The target is ribonuclease P protein component 4 from Cuniculiplasma.

Target sequence: MKPNKNETRNVALKRIDYLYNLMNSESVVPKSEIVKQIEKLSVRFDITLSKNIKRSYCKNCKYPYEHNYRLRIKKGKVLVTCLNCNNIRRFDISH

Starting nanobody, numbered sequentially along the chain: DVQLQASGGGSVQAGGSLRLSCVASQNISNIDLMGWYRQVPGSQRERVALIFGTLPYYAGSVEGRFTISRDNAKNSIYLQMNNLKPEDSAVYYCRAKDYGDYWGQGTQVTVSS

The predicted pose of the binder on its target:
């Protein structure tokens, strides 16, 4: 018997929350692998990640920002530079 | 529509500490930008400290002395202000910015030398 989509999405949501907490703790798994698992669940189950999760890691290198970032605010945009890989992401927060 | 209520202002001597609180009327985990601004009469409102998601940002004049924090369970953000200086005297406003732009009422901070 297959679980319905809501049941499997609810399990995936709980797993994403667990992985997010694991990402913020000491762990034997490289943190970039934890982030990749979160993204995989998000795509597989059509889950929109919360902004707390989306804003917490670099999409280029998949490593959590933690303390390794520079944030600037410029003309209705937030610019986040990853100090691990030097990628810059721009987020529109105007108008 | 997000309603914000700021509190925790007061009078302290230079070197003292205050903790400001801002309570939102709804869940804040999906609000992109929250933070604190301040204004002295006759001047523009200036950024003091912001949280973008989980990433804090500080104005240079307060970095190392102020700490912004976010407690999503209490729908609140806080500003811990240490080693206060007379120059920090102002009305402090909290802000939430996503699609809308919402401001709390001010709370007065007065630092005497």
């Amino acid at each position: 018997m297959k679980p319905n989509k809501n049941e499997t999405r609810n399990v995936a949501l709980k797993r994403i929350d667990y992985l997010y907490n694991l990402m913020n703790s000491e762990s034997v798994v490289p943190k970039s692998e934890i982030v990749k698992q979160i993204e995989k669940l998000s795509v597989r189950f059509d889950i929109t990640l919360s902004k707390n999760i989306k804003r917490s890691y670099c999409k280029n290198c998949k490593y959590p920002y933690e303390h390794n970032y520079r944030l600037r605010i410029k003309k209705g945009k937030v610019l986040v530079t990853c100090l691990n890989c030097n990628n810059i992401r721009r987020f529109d927060i105007s108008h | 529509d997000v309603q914000l209520q700021a509190s925790g202002g007061g009078s302290v001597q230079a070197g003292g500490s205050l903790r400001l609180s801002c309570v939102a009327s709804q869940n804040i985990s999906n609000i992109d930008l929250m933070g604190w601004y301040r204004q002295v009469p006759g001047s523009q409102r200036e950024r003091v400290a912001l949280i973008f998601g989980t990433l804090p940002y500080y104005a240079g004049s307060v970095e190392g002395r102020f700490t912004i924090s976010r407690d999503n369970a209490k729908n609140s953000i806080y500003l811990q202000m240490n080693n206060l200086k007379p120059e920090d005297s102002a009305v402090y406003y909290c802000r939430a910015k996503d699609y809308g732009d919402y401001w709390g009422q001010g709370t007065q901070v007065t630092v005497s030398s």

Every structure and binding effect described here is a computational prediction, not a measurement.

## Variant 1: D32S, L50V, F52M

The model suggests that D32S, L50V and F52M together leave affinity for the target far lower than before. In the starting nanobody, D32 in CDR1 forms salt bridges with the target's helical K51 and R55. In CDR2, L50 rests against target I73, while F52 lies against target R55 and the strand residues L71, V78, V80 and F91.

Serine removes the charge, valine shortens the reach, and methionine replaces a rigid ring with a flexible chain. Any of these could matter, but the variant has no reliable pose to inspect. The starting design remains the current lead.

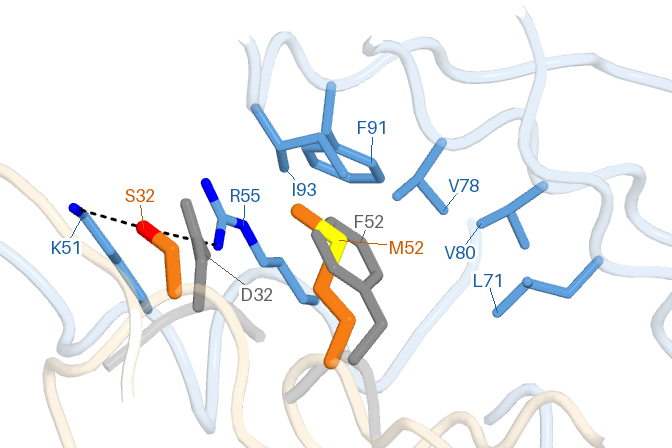
F52M and D32S near target K51, R55 and F91, with old side chains in gray, new ones in orange and target residues in blue. These views use one predicted model apiece and draw its polar contacts as dashes; a bond that most other predictions lack is treated as absent in the text.

## Variant 2: N30W, P56W, D98W

With N30W, P56W and D98W, predicted affinity decreases sharply. In the current lead, N30 in CDR1 hydrogen-bonds to the backbone of target K51, and D98 in CDR3 pairs with that lysine's charge. The backbone of P56 in CDR2 hydrogen-bonds to target Y69.

Three bulky tryptophans may crowd these polar contacts, although the model cannot place the variant well enough to show it. None is kept.

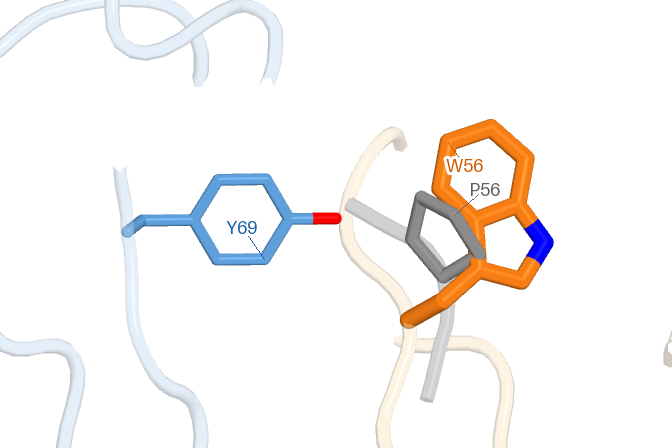
P56W beside target Y69.

## Variant 3: S29M, F52D, L55P

The thing to know about S29M, F52D and L55P is that together they greatly weaken the predicted interaction. The binder's S29, in CDR1, only grazes target K51 and N52. Its L55, in CDR2, nestles among target Y65, Y69, L71 and V80.

Aspartate at binder position 52 would put a charge on a mostly nonpolar surface, and proline at 55 could distort the loop. Both explanations are inferences, since no dependable complex emerges. The current lead stands.

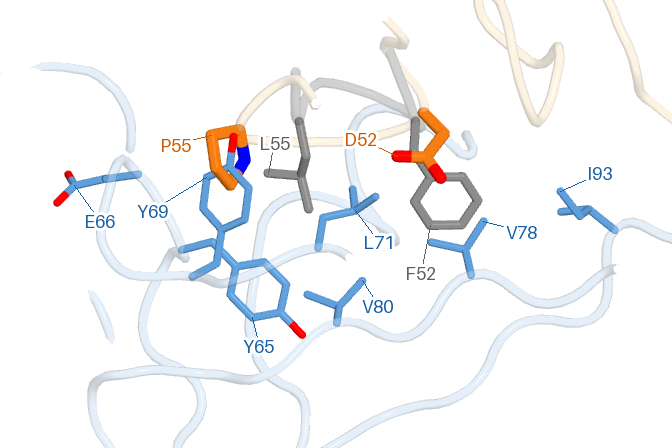
F52D and L55P laid onto the earlier design's pose, near target Y65, Y69, L71 and V80.

## Variant 4: T54V, L55V

Upon T54V and L55V, the complex is predicted to form less readily. The binder's T54, in CDR2, sits against the target's helical N52. Valine keeps the shape of threonine but lacks its hydroxyl, which may suit this polar neighbor poorly. At binder position 55, valine may be too short to reach the target's tyrosines. The pose is uncertain, and both substitutions are dropped.

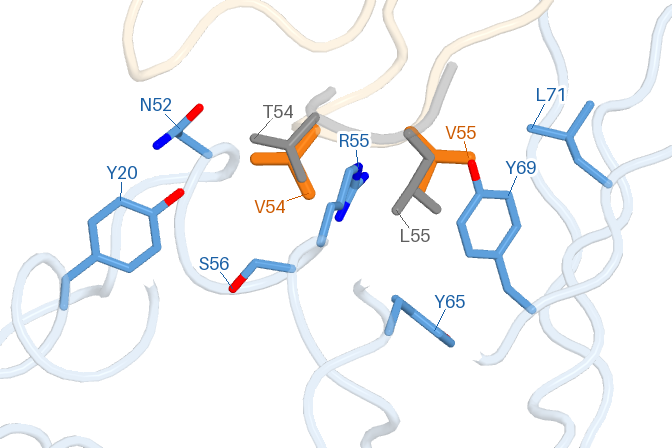
L55V and T54V near target N52, Y65, Y69 and L71.

## Variant 5: D32Y, L33F, L55F

The model puts affinity far lower after D32Y, L33F and L55F. The binder's L33, in CDR1, originally just brushes target I93. Aromatic rings offer more surface, but tyrosine cannot reproduce the salt bridges of binder D32, and phenylalanine may not fit where either leucine sits. With no trustworthy pose, these possibilities cannot be separated. The current lead is unchanged.

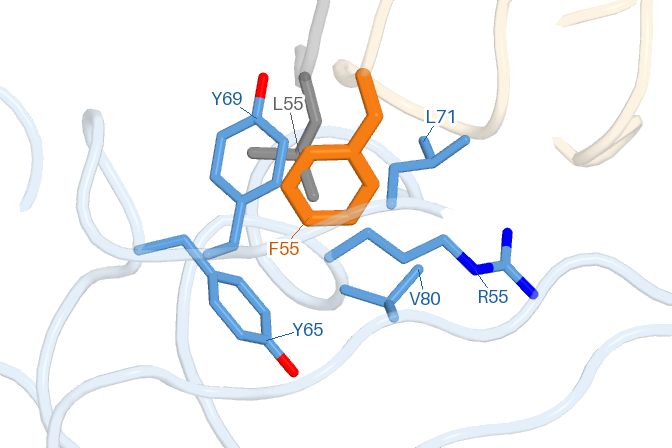
L55F among target Y65, Y69, L71 and V80.

## Variant 6: D32T, F52I, L55G

The computed affinity of the D32T, F52I, L55G variant drops steeply. Threonine offers no charge to target K51 and R55. Isoleucine remains hydrophobic but branches close to the backbone, and glycine removes the side chain that meets target Y65 and Y69. The combined loss of charge and packing may explain why the model finds no convincing arrangement. Nothing carries forward.

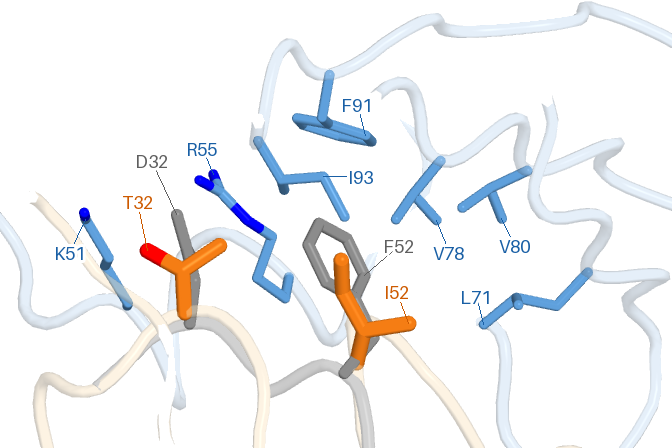
F52I and D32T laid onto the earlier design's pose, near target K51, R55 and F91.

## Variant 7: F52Y, L55G, P56I

Taken together, F52Y, L55G and P56I are expected to weaken the interaction greatly. Tyrosine brings a hydroxyl toward the target's nonpolar strands, while gaining glycine and losing proline probably loosens CDR2. That could disturb the loop's backbone hydrogen bond to target Y69, though the binding geometry is unresolved. The variant is set aside.

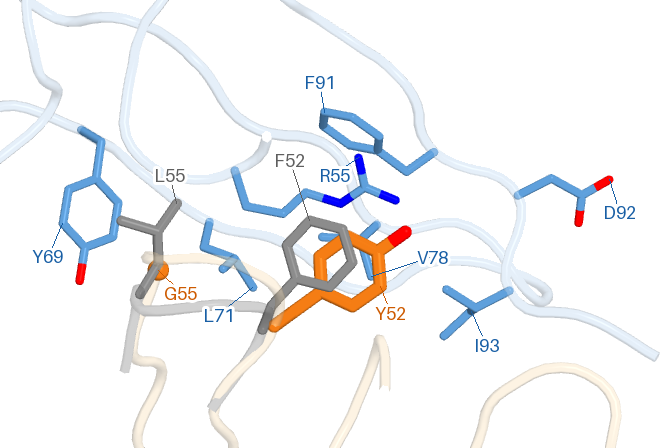
F52Y and L55G laid onto the earlier design's pose, near target Y69, L71, V78 and F91.

## Variant 8: L50I, F52P, Y57M

With L50I, F52P and Y57M, the modelled complex forms much less readily. The binder's Y57, in CDR2, lies against target L71 and I73, and binder L50 also meets that isoleucine. All the replacements are nonpolar, so shape is a plausible problem: a ring is lost at 57, and proline constrains the backbone at 52. No reliable pose is available to check this, and the current lead stays.

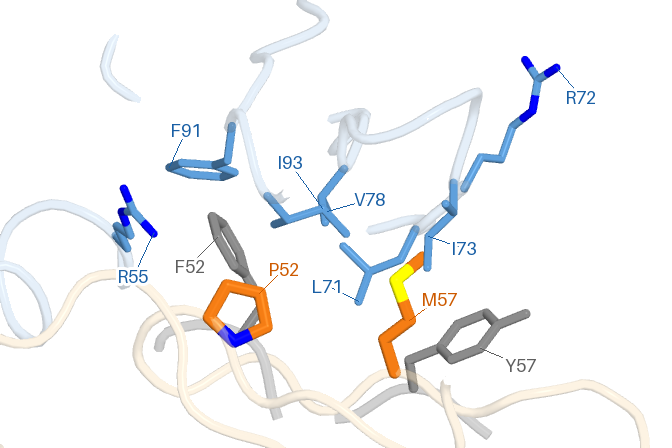
F52P and Y57M near target L71, I73, V78 and F91.

## Variant 9: G53L, L55I, D98K

The model suggests that G53L, L55I and D98K leave affinity much lower. The binder's G53, in CDR2, makes only glancing contact with target N52 and R55, and there may be little room for leucine. Isoleucine changes the branching at binder position 55, while D98K turns an attraction to target K51 into possible repulsion. The variant cannot be placed with confidence and is not kept.

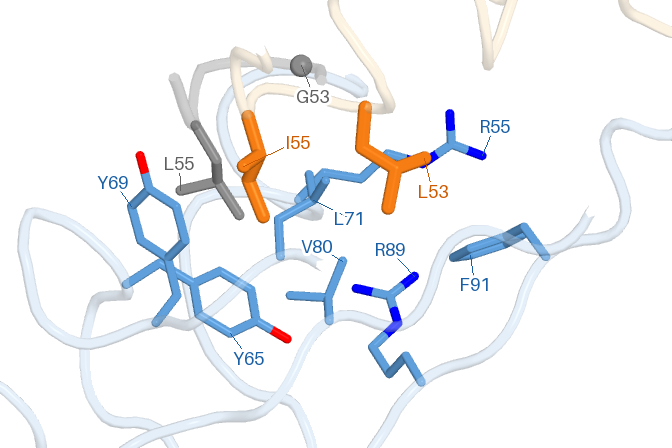
L55I and G53L near target R55, Y65, Y69 and V80.

## Variant 10: D32Q, L55Y

For the D32Q, L55Y variant, predicted affinity falls by a wide margin. Glutamine can form hydrogen bonds but cannot balance the charges of target K51 and R55. Tyrosine is larger and more polar than the leucine it replaces beside target Y65 and Y69. Either change might explain the lack of a well-defined complex, and neither is retained.

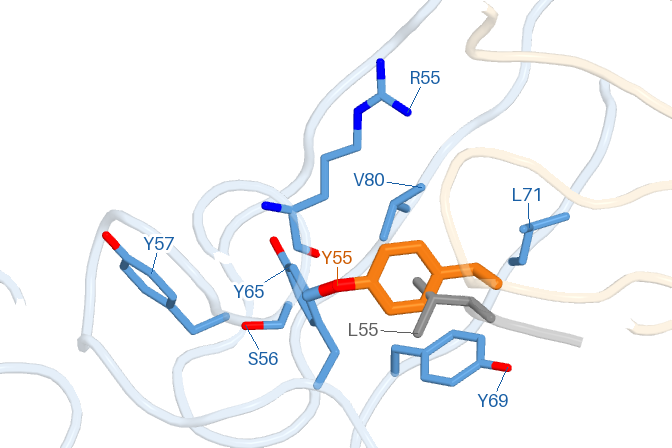
L55Y near target Y65, Y69, L71 and V80.

## Variant 11: G53F, T54D

The point about G53F and T54D is that they severely weaken the predicted interaction. Both positions face the target helix around N52. A ring in place of glycine may clash there or forbid the loop's conformation, and aspartate adds a charge that needs water or a partner. The pose is too uncertain to assign a cause, and the current lead holds.

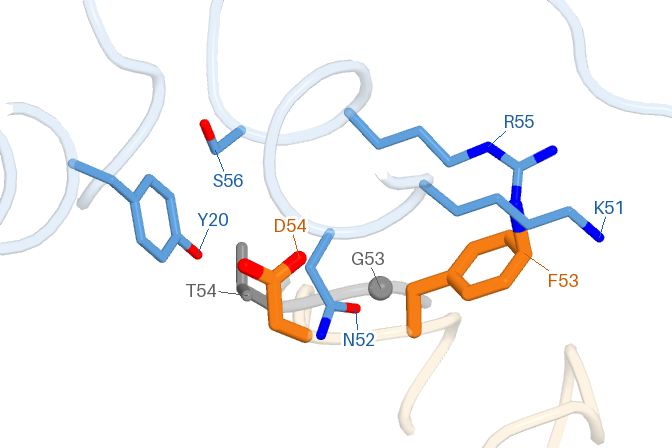
G53F and T54D near target K51, N52 and R55.

## Variant 12: F52K

Upon F52K, the complex is computed to form far less readily. Here the effect belongs to one substitution. The original ring covers target L71, V78, V80 and F91 and also touches R55. Lysine would bring a positive charge onto that hydrophobic patch, next to an arginine. This is a likely reason for the loss, although no credible pose confirms it. The starting design is still the current lead.

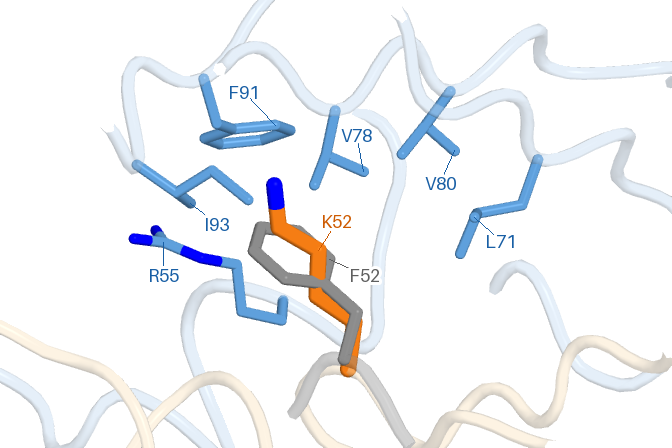
F52K laid onto the earlier design's pose, near target R55, L71, V78, V80 and F91.

## Variant 13: L33I, T54S

The model suggests that L33I and T54S leave affinity higher than before. The binder's I33 now packs against target I93, which leucine hardly reached. Its S54 stays against target N52 and adds a hydrogen bond to that residue's backbone, perhaps because losing a methyl group frees the hydroxyl to turn.

Elsewhere, the binder's framework N72 gains a hydrogen bond to target N52, while the salt bridge from binder D98 to target K51 disappears. The new contacts apparently outweigh that loss, but neither substitution can claim the gain alone. This variant becomes the current lead.

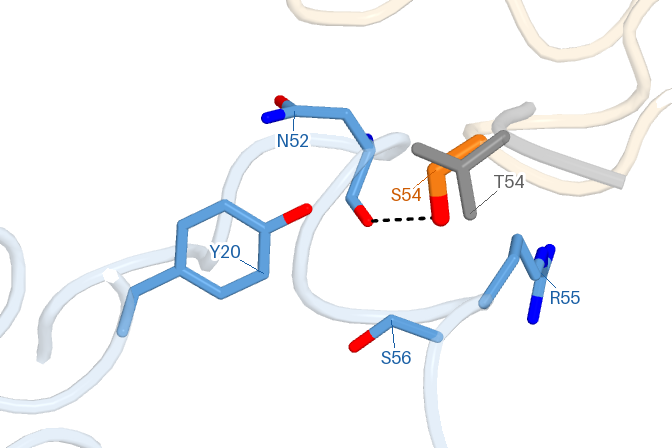
T54S near target Y20, N52, R55 and S56.

## Variant 14: D32E, Y57F

The D32E, Y57F variant's predicted affinity decreases relative to the new lead. The binder's E32 keeps the salt bridges to target K51 and R55, and its F57 still lies against target L71 and I73. The contacts therefore do not explain the decline. Glutamate's extra length and flexibility could carry a cost, but this pair does not isolate it. The current lead keeps D32 and Y57.

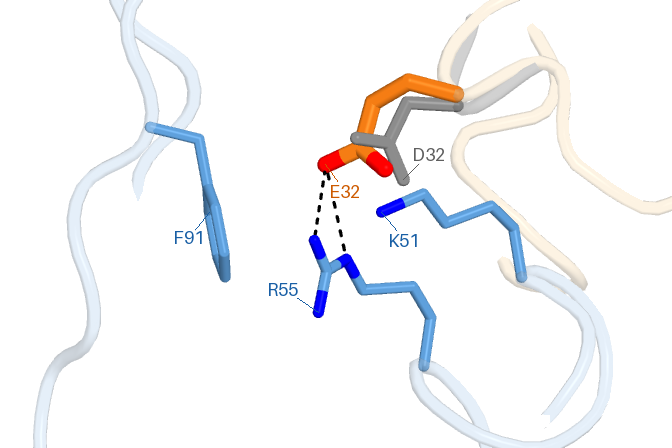
D32E near target K51, R55 and F91.

## Variant 15: N30S, F52L, Y57F

The thing to know about N30S, F52L and Y57F is that they strengthen the predicted interaction. In the current lead, N30 only skims the target around K51, whereas S30 forms a backbone hydrogen bond to that lysine. The binder's L52 keeps contact with target F91 but covers less than the ring did. Its F57 retains target L71 and I73, nonpolar partners that need no hydroxyl.

Other contacts shift too. Binder S29 settles against target S50, and in CDR3, R95 hydrogen-bonds to the backbone of target I93 while K97 forms a salt bridge with target D92. Binder P56 loses its hydrogen bond to target Y69. The smaller leucine may let the nanobody sit differently, but credit belongs to the set. Y57F has now accompanied both a loss and a gain, so its own effect is unknown. All three substitutions join the current lead.

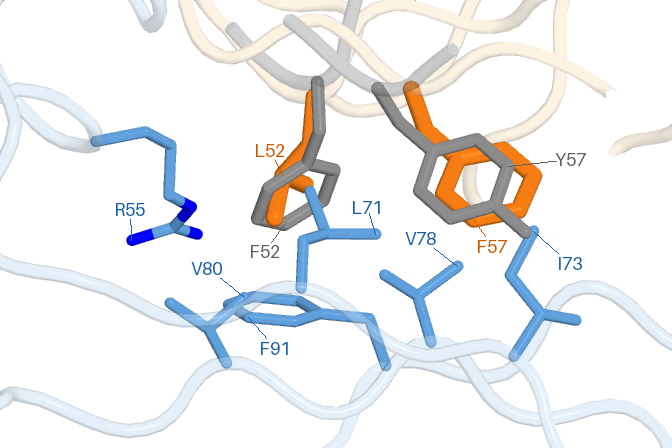
F52L and Y57F near target L71, I73 and F91.

## Variant 16: R95K

Upon R95K, the complex is predicted to form more readily. This CDR3 position keeps its positive charge but trades a hydrogen bond to the backbone of target I93 for one to target S94. Binder K97 now packs against target D92 and S94, though its salt bridge is gone, and binder L50 reaches target V78. The S30 hydrogen bond and the I33 packing gained earlier are also lost.

Lysine's smaller tip may let CDR3 settle better against the end of the target chain. With gains and losses mixed, that mechanism is tentative, but the improvement belongs to R95K, which is kept.

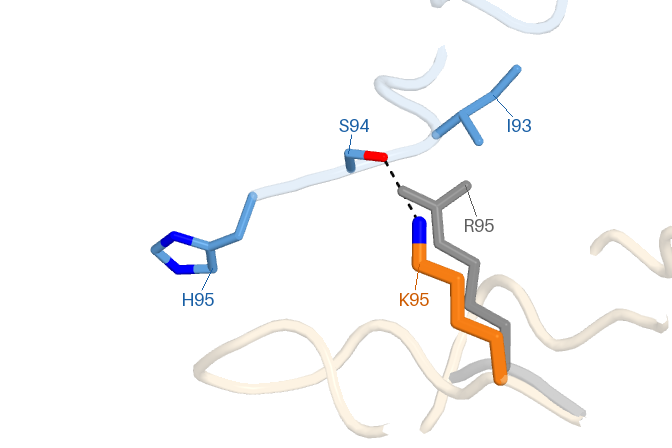
R95K beside target I93, S94 and H95.

## The resulting design

The best design overall carries N30S, L33I, F52L, T54S, Y57F and R95K. Its predicted binding is far better than that of the starting nanobody, and its interface is modelled with confidence.

Final sequence: DVQLQASGGGSVQAGGSLRLSCVASQNISSIDIMGWYRQVPGSQRERVALILGSLPFYAGSVEGRFTISRDNAKNSIYLQMNNLKPEDSAVYYCKAKDYGDYWGQGTQVTVSS

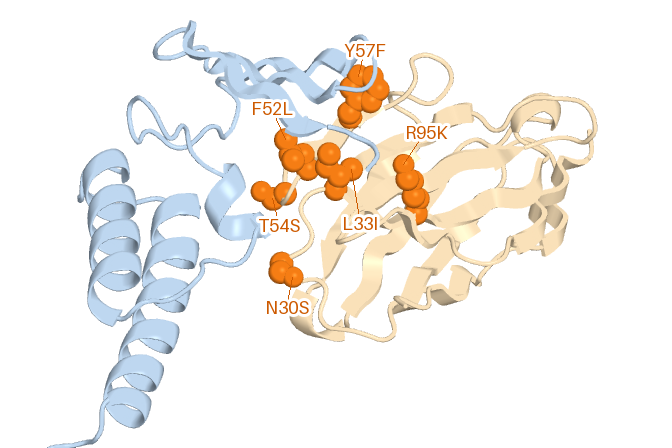
The whole final complex, with the target in pale blue, the binder in pale orange and side chains that differ from the start as orange spheres.

## What the target wants from a binder

At the target's helix, the predictions favor a short acidic side chain at binder position 32, paired with K51 and R55. Target N52 suits small polar partners, here S54 and N72, and the backbone of K51 hydrogen-bonds to that of binder S29.

Across the target's strands, they favor nonpolar packing. Binder L50 meets I73, V78 and the nearby I93; binder L52 meets F91 and the helical R55; binder L55 meets Y69 and the loop residue Y65; and binder F57 meets L71 and I73. The framework's R47 also rests on target I73. Position 52 need not be aromatic, since leucine serves in this combination.

At the end of the target chain, they favor lysine over arginine at binder position 95, hydrogen-bonded to S94. Binder K97 lies along target D92 to S94, while binder Y99 and D101 hydrogen-bond to target H95.

The clearest thing to avoid is lysine at binder position 52, and probably any charge there. Replacing binder D32 or L55, or putting a bulky residue at G53, also lowers predicted affinity in every variant that does so. Those changes always come with others, so they are cautions rather than isolated effects.